User: The target is nitrogen fixation nifHD region GlnB-like protein 1 from Methanothermococcus thermolithotrophicus.

Target sequence: MKMIKAIVRPDKVDDIVDSLENAGYPAFTKINSVGRGKQGGLKVGEIFYDELPKTILLIAVNDDEVDEVVGLIKSSASTGNFGDGKIFIQPITEAYTIRTGETGI

Starting antibody Fv, numbered sequentially along its heavy (HC) and light (LC) chains: VH: QVQLQQSGPRLVRPSQTLSLTCAISGDSVSSSSSAWSWIRQSPSRGLEWLGRTYYQSGWRNDYAVSVKSRITVNPDTSRNQFTLQLNSVTPEDTALYYCARSPLGGKSLIFDYWGQGTLVTVSS VL: QSALTQPASVSGSPGQSITISCTGTSSNVVVADLVTWYQQHPDKAPKVLLYYVSKRASGVSSRFSGSKSGNTASLTISGLQAEDQADYHCSSYIPGEIFVFGGGTKLTVL

A model of the two together, with the target as the first chain:
């Protein structure tokens, strides 16, 4: 089991979620956030923005599903520009469904 | 073992509707783990995905932009099959037509089982 | 024009290794990570060889391997055999188009 944490542009979330749902991955949690990439913020005219809005998508998957989900997020989220975000893949030691008490995803 | 058996006419006149049927054994057309596609092949265009139907909290369809205005893909749960309807055909629609399955969840972008193919000619 | 580019043909002698490429034509859309390879013999439906770059389908020989570099995926066939003579297609996902295929590559075994 893996947790996929995708830090993406907020305006790409709908495209990503649509792609994932169509592939059989309808479940996710999103978190509104702000972040700063390695470029140190953004200047627009005379105004400097130290942090930019980002959305974090949390998606739990089985090990054999990781490559498909990561590929769909990369394809749907990319603009080719700085600030497209990052995808982190973390092992899940254990998962429980609150309603049933069952283990796993 | 999943098997896909195609049927339908092999000659269609221009401006008519091309209709093909794909009968499924070893799986259910309403399975939430499968999607059901039509793909065609011609010497000039190669393989071309046309559209699909699948069940995910209700029936869903996706269609290729090139045919979206003319295509319908429908499930038939009582006969465990799905159909292609392509309206207003021209000679450019002459191709070898396949039905195919995709397993959802991990392999949704592959076609793991294919029908035998139906060569459809569109001419007067 | 397909969004995936393959060479029209390749050839090799028995026992050699050959490589077939599949390249995404848009620099802003990452397609190589989801490339799937199909083998198609004459008068037969395509058969999955590799999916998502390098994952081998059940029953497929280890002579077939896959890799990627940048927005290009590659199929390598080692120890080329006469029965490898076929058409080879790549496919991938493009947002809005869903499924796309390359133009296909005809492999001739000399």
């Amino acid at each position: 089991m893996k947790m996929i944490k995708a830090i993406v542009r907020p305006d790409k979330v709908d495209d990503i979620v649509d792609s994932l749902e169509n592939a059989g991955y309808p479940a996710f949690t999103k978190i509104n956030s702000v972040g700063r990439g390695k470029q140190g913020g953004l200047k627009v005219g005379e105004i400097f923005y130290d942090e930019l809005p980002k959305t974090i998508l949390l998606i739990a998957v089985n090990d054999d599903e990781v490559d498909e989900v990561v590929g769909l997020i990369k394809s749907s989220a990319s603009t080719g520009n700085f600030g497209d975000g990052k995808i982190f893949i973390q092992p899940i030691t254990e998962a429980y469904t609150i309603r049933t008490g069952e283990t796993g995803i | 073992q999943v098997q896909l058996q195609q049927s339908g006419p092999r000659l269609v006149r221009p401006s008519q509707t091309l209709s093909l049927t794909c009968a499924i054994s070893g799986d259910s057309v309403s399975s939430s783990s499968s999607a059901w596609s039509w793909i065609r092949q011609s010497p000039s265009r190669g393989l071309e995905w046309l559209g699909r139907t699948y069940y995910q909290s209700g029936w869903r369809n996706d269609y290729a932009v090139s045919v979206k205005s003319r295509i319908t893909v429908n499930p038939d749960t009582s006969r465990n099959q799905f159909t292609l309807q392509l309206n207003s055909v021209t000679p450019e629609d002459t191709a070898l037509y396949y039905c195919a399955r995709s397993p959802l969840g991990g392999k949704s972008l592959i076609f793991d089982y294919w029908g035998q193919g139906t060569l459809v000619t569109v001419s007067s | 024009q397909s969004a995936l580019t393959q060479p029209a043909s390749v050839s090799g002698s028995p026992g050699q290794s050959i490589t077939i490429s599949c390249t995404g034509t848009s620099s802003n859309v990452v397609v190589a990570d989801l490339v799937t390879w199909y083998q198609q013999h004459p008068d037969k439906a395509p058969k999955v060889l590799l999916y998502y770059v390098s994952k081998r389908a059940s029953g497929v020989s280890s002579r077939f391997s896959g890799s990627k570099s940048g927005n290009t995926a590659s199929l390598t066939i080692s120890g080329l055999q006469a029965e490898d003579q076929a058409d080879y297609h790549c496919s991938s996902y493009i947002p809005g188009e869903i499924f796309v295929f390359g133009g296909g590559t005809k492999l001739t075994v000399l």

Model: All structures and binding effects here are computed, not measured.

User: Rate HC R60K with HC G105R as a first step.

Model: Beneficial, the predictions say. In CDR-H3, HC R105 keeps glycine's backbone hydrogen bond to target A23. It adds a hydrogen bond to the target's G24 backbone, packing against G24, Y25 and E65, and a salt bridge to E65. In CDR-H2, HC K60 loses arginine's packing and salt bridge with target E21. A long, positive side chain reaching an acidic residue plausibly outweighs that loss, though the changes are not separated. Both enter the working design.

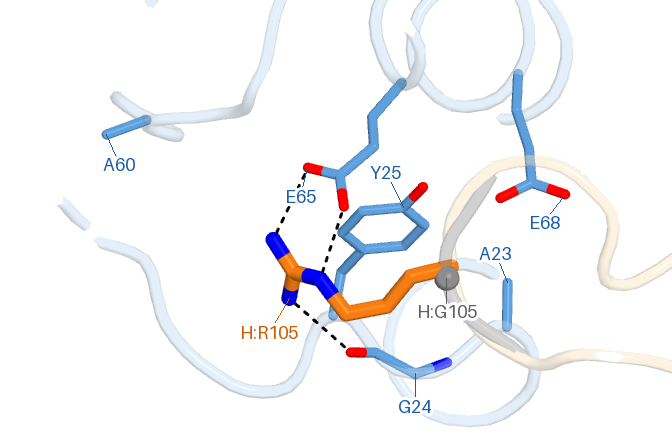
HC G105R near target A23, G24, Y25 and E65, with the old side chain gray, the new one orange and target residues blue. Each close-up shows one of several predicted models, with close polar atoms joined by dashes; the description keeps to bonds found in a majority of the models.

User: Does LC S54N tend to improve or spoil binding?

Model: It is predicted to do neither. Neither residue at this CDR-L2 position holds a target contact. Some packing on target S19, N22 and S75 disappears elsewhere, apparently at little cost. The working design keeps serine.

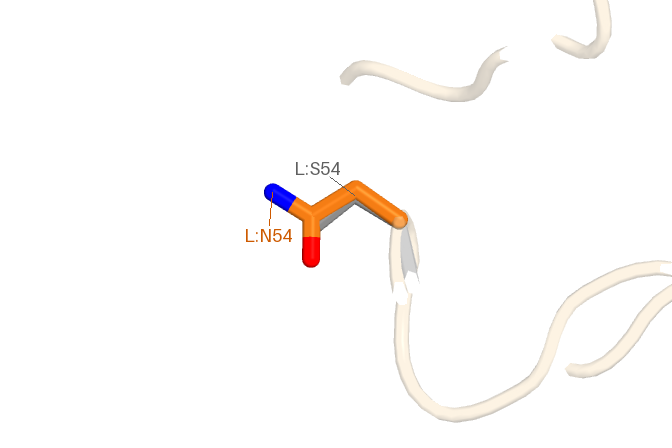
LC S54N, with no target residue close enough to draw.

User: Where does HC R52Y with LC N28L stand against the working design?

Model: Level in predicted binding. In CDR-H2, HC R52 packs against target N22 and hydrogen-bonds to its backbone, whereas tyrosine only grazes it. In CDR-L1, LC L28 turns glancing contacts into a backbone hydrogen bond to target S78 and packing on T79, while LC Y93 loses target S19. Gains and losses may cancel, and neither change is kept.

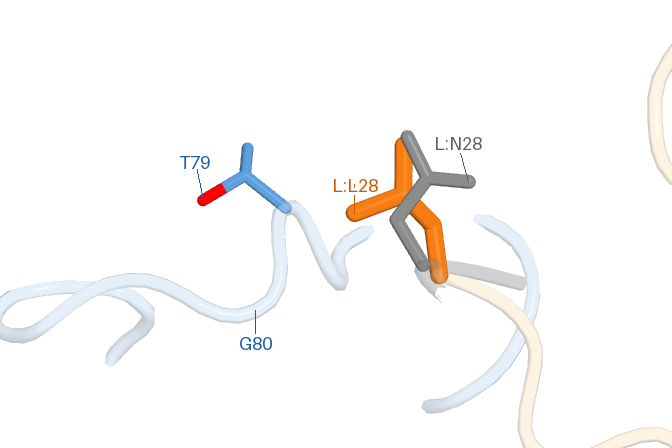
LC N28L beside target T79 and G80.

User: How would you rate LC V30G?

Model: Most likely beneficial, as modelled, and it is carried forward. Glycine loses valine's backbone hydrogen bond to target S75. Further along CDR-L1, LC A32 gains packing on target G71, while LC D33 loses its salt bridge to target K74 and LC L34 leaves target L72. LC K68 also no longer sits near the like charge of target K74. The loop may settle differently, but these mixed contacts do not clearly explain the gain.

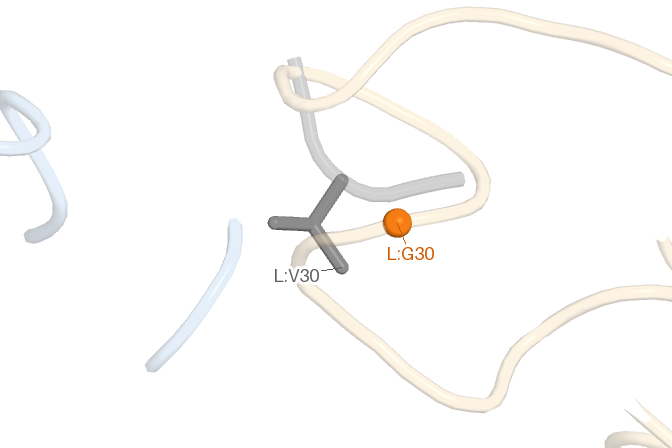
LC V30G, with the old binder laid onto the new pose and no target residue near enough to draw.

User: Do HC Q56R and HC L104G improve binding or spoil it?

Model: They improve predicted binding slightly. In CDR-H2, HC Q56 only brushes target E21 and G24, whereas arginine hydrogen-bonds to the target's N22 backbone. In CDR-H3, HC G104 gives up leucine's packing on target A23, and HC R105 loses its backbone bond there. Meanwhile HC K60 gains a hydrogen bond to target N22, and HC L109 packs against target L72. Neither change can be credited alone, and both are kept.

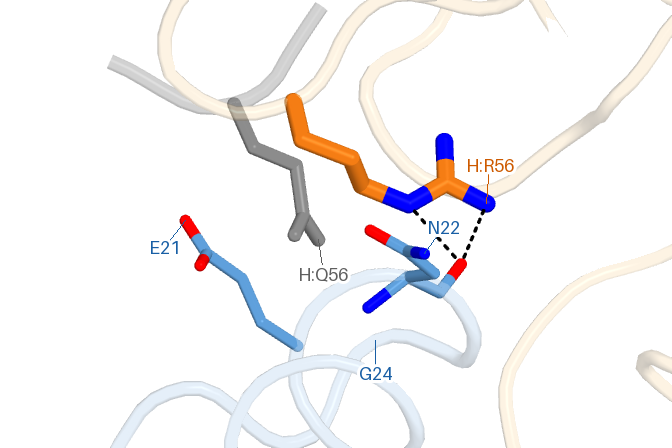
HC Q56R near target E21, N22 and G24.

User: Where does HC K60R with HC I110T stand?

Model: Level with the working design, by prediction. HC K60 by now has a salt bridge to target E21 alongside its bond to N22. Arginine keeps both and adds a salt bridge to target D18, with no evident benefit. Neither residue at HC 110, in CDR-H3, holds a target contact. The pair is left out.

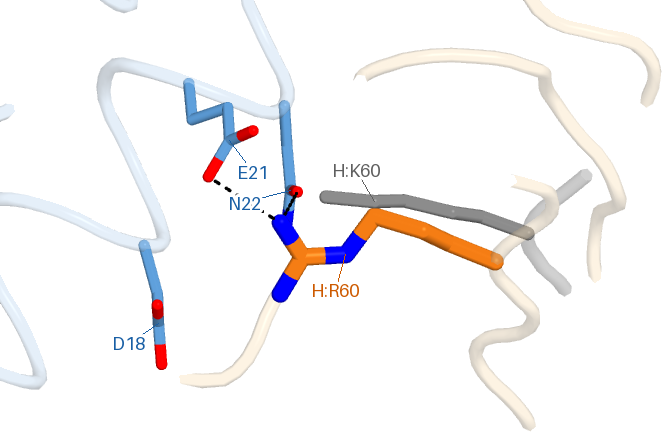
HC K60R near target D18, E21 and N22.

User: Rate HC R56N as a change to binding.

Model: Harmful, the predictions suggest. Asparagine hydrogen-bonds to the target's backbone at E21 instead of N22. HC Y54 loses its packing on target N22, HC K60 its bond there, and HC S108 its packing on target A23, although LC V31 gains target K74. The longer, charged arginine may support this network, and it stays.

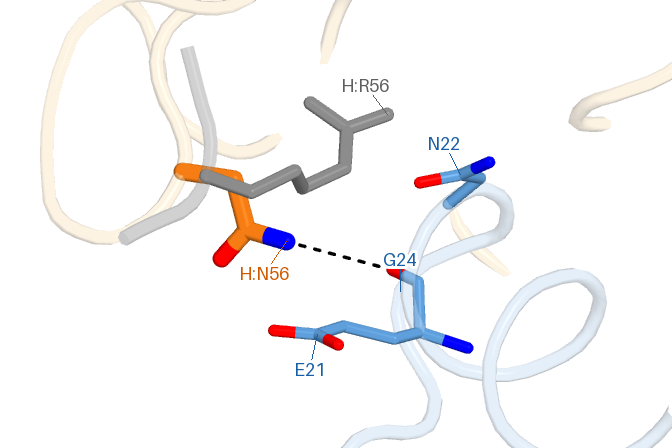
HC R56N near target E21, N22 and G24.

User: Do HC R105H and HC L109H tend to help or hurt?

Model: They are predicted to hurt binding badly. HC H105 only skims the target, losing arginine's salt bridge to E65, its bond to the G24 backbone and its packing. HC H109 loses leucine's hydrophobic contact with target L72. Hydrogen bonds from HC K107 and LC Y52 to target E68 also go. Histidine is probably too short and weakly charged for the first site and too polar for the second, though their shares are unknown. Neither is kept.

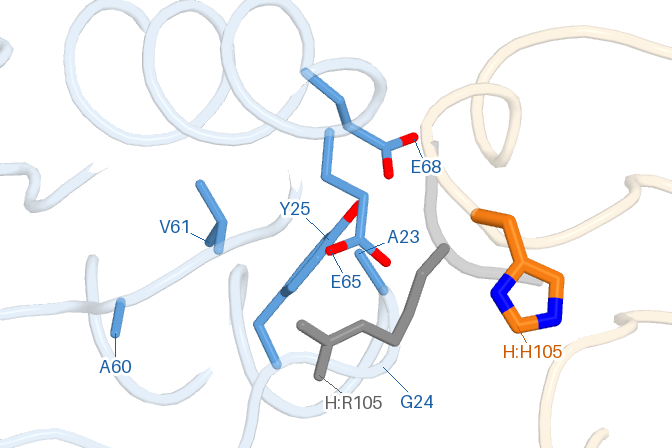
HC R105H near target G24, Y25, E65 and E68.

User: Where do LC K55N and LC Y93L leave the design?

Model: About level in computed binding. In CDR-L2, LC N55 replaces lysine's salt bridge and packing at target D67 with a hydrogen bond. In CDR-L3, LC Y93 rests against target L72 and S75, which leucine hardly reaches. Both positions seem tolerant, at least in combination. The working design is unchanged.

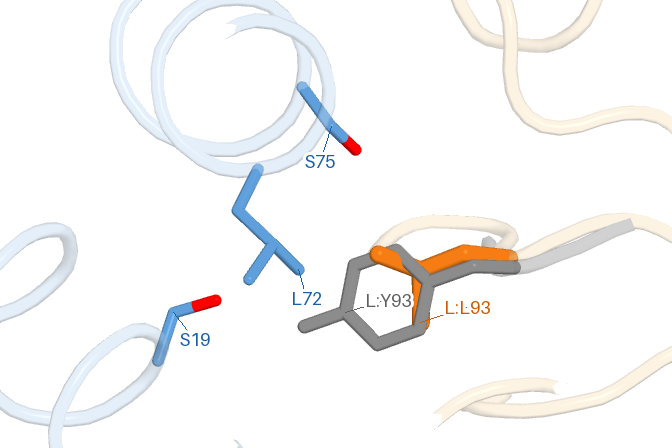
LC Y93L near target S19, L72 and S75.

User: How do you rate HC R105Y with LC P95T?

Model: Likely harmful, as modelled. HC Y105 still packs against target E65 but, being uncharged, forms no salt bridge, and the contacts with target G24 and Y25 vanish. In CDR-L3, LC T95 trades proline's packing on target S75 for hydrogen bonds to its backbone and side chain. Losing arginine is the more plausible cause, though this step does not isolate it. Both changes are dropped.

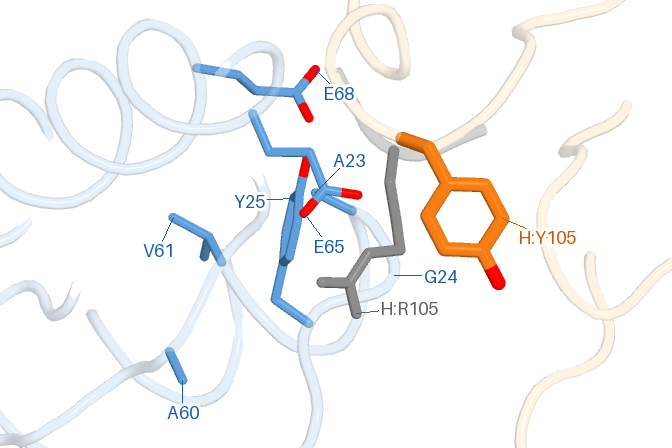
HC R105Y near target G24, Y25, E65 and E68.

User: Does HC K60R with LC G30H improve or spoil binding?

Model: Neither, according to the predictions. HC R60 keeps the salt bridge to target E21 and packs there, but lacks lysine's bond to N22. LC H30 lies against target K74, where glycine makes no contact. Elsewhere, LC D33 regains target K74 while LC A32 loses target G71. The exchange looks even, and it is not adopted.

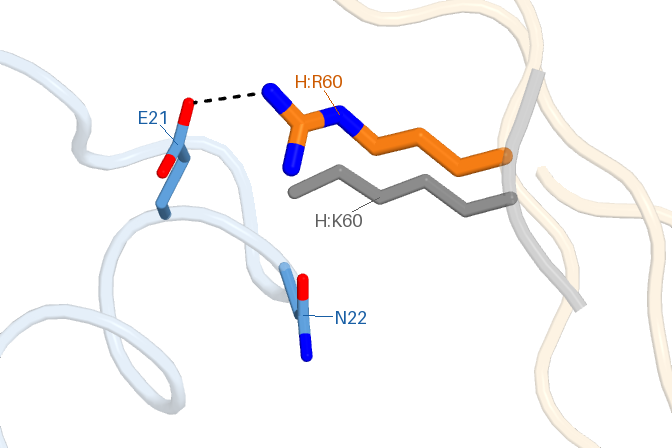
HC K60R beside target E21 and N22.

User: Where does HC K107R with LC A32L stand?

Model: Behind the working design in predicted binding. In CDR-H3, the backbone hydrogen bond from HC K107 to target E68 fades to a marginal contact with arginine. LC L32, though larger than alanine, loses the packing on target G71. HC Y54, R56 and K60 each lose a contact with target N22, suggesting a shift across the interface. Either change could be responsible, and neither is kept.

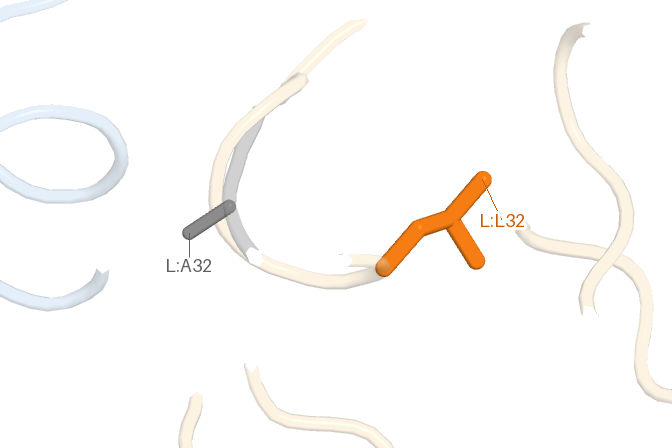
LC A32L, with the old binder laid onto the new pose and no target residue near enough to draw.

User: Rate HC G106W together with LC L34H.

Model: Very harmful, by prediction. In the working design, the HC G106 backbone hydrogen-bonds to target Y25 and E68, and LC L34 in CDR-L1 sits against target G71. The variant cannot be placed reliably on the target, so its contacts are unknown. Tryptophan may crowd out CDR-H3's close approach, or histidine may spoil a nonpolar contact. Both are discarded.

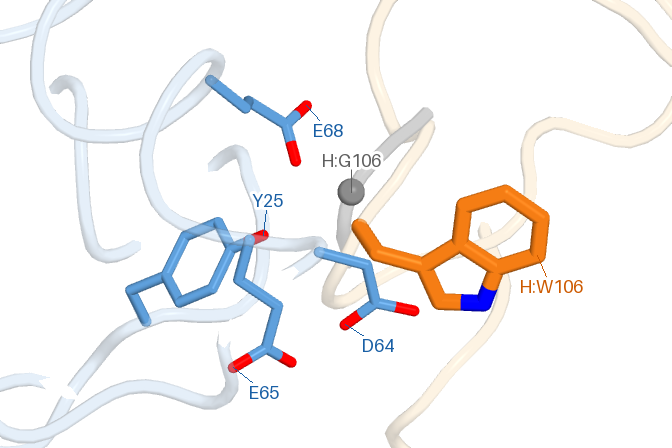
HC G106W with target Y25, D64, E65 and E68.

User: Do HC K60R and HC K107R tend to improve binding or spoil it?

Model: They seem to do neither in the predictions. HC R60 retains lysine's links to target E21 and N22, and HC R107 retains the backbone bond to target E68. Both swaps preserve a long, positive side chain, which may explain the tolerance. The lysines stay.

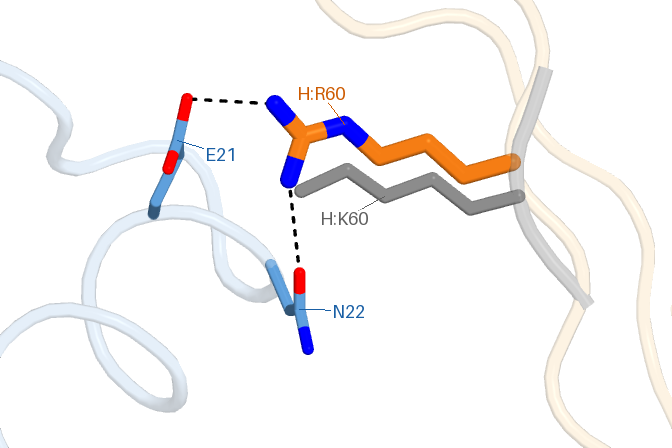
HC K60R near target E21 and N22.

User: Where does LC A32L stand on its own?

Model: Behind the working design, as computed. Leucine again loses alanine's packing on target G71, and HC R56 and K60 lose their bonds to target N22. New contacts from LC N28 to target S75 and LC D33 to target K74 evidently do not compensate. Leucine alone could therefore account for the earlier setback with HC K107R, probably because it cannot fit where alanine's methyl group sits. Alanine stays.

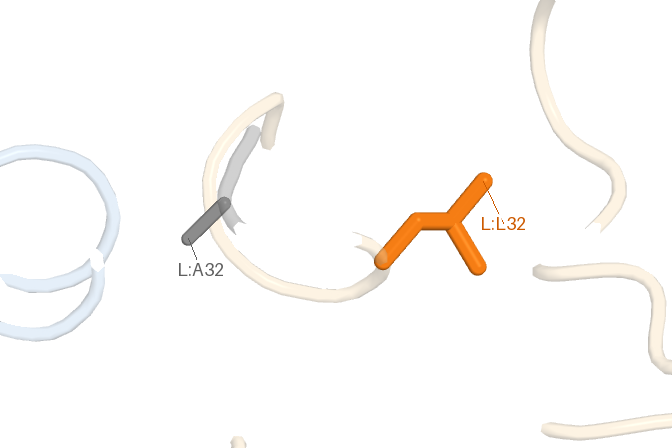
LC A32L, with the old binder overlaid on the new pose and no target residue within drawing range.

User: Which design is best overall?

Model: The working design with HC Q56R, R60K, L104G and G105R plus LC V30G. It is predicted to bind far better than the start, with a confidently modelled interface.

Final sequence: VH: QVQLQQSGPRLVRPSQTLSLTCAISGDSVSSSSSAWSWIRQSPSRGLEWLGRTYYRSGWKNDYAVSVKSRITVNPDTSRNQFTLQLNSVTPEDTALYYCARSPGRGKSLIFDYWGQGTLVTVSS VL: QSALTQPASVSGSPGQSITISCTGTSSNVGVADLVTWYQQHPDKAPKVLLYYVSKRASGVSSRFSGSKSGNTASLTISGLQAEDQADYHCSSYIPGEIFVFGGGTKLTVL

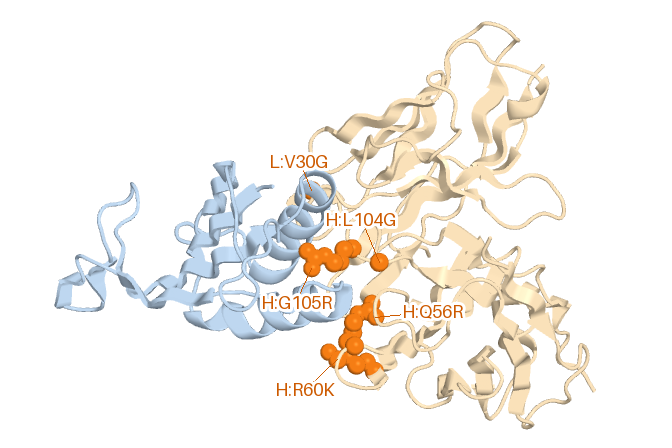
The final complex, with the target pale blue, the binder pale orange and side chains that differ from the start as orange spheres.

User: What does this target want from a binder?

Model: The predictions favor long, positive side chains facing its acidic residues and exposed backbone: arginine at HC 105 for target E65 and G24, arginine at HC 56 for target N22, and lysine or arginine at HC 60 for target E21. They also favor a close approach by CDR-H3, where HC G106, K107 and S108 join LC Y52 in hydrogen-bonding to target E68, and HC L109 meets target L72. In CDR-L1, they prefer a small alanine at LC 32 against target G71, and glycine over valine at LC 30, where histidine also seems tolerated. LC 54, 55 and 93 look more permissive.

They argue against asparagine at HC 56 and leucine at LC 32. On the evidence of paired changes only, they also disfavor aromatic rings at HC 105, bulk at HC 106, and histidine in place of leucine at HC 109 or LC 34.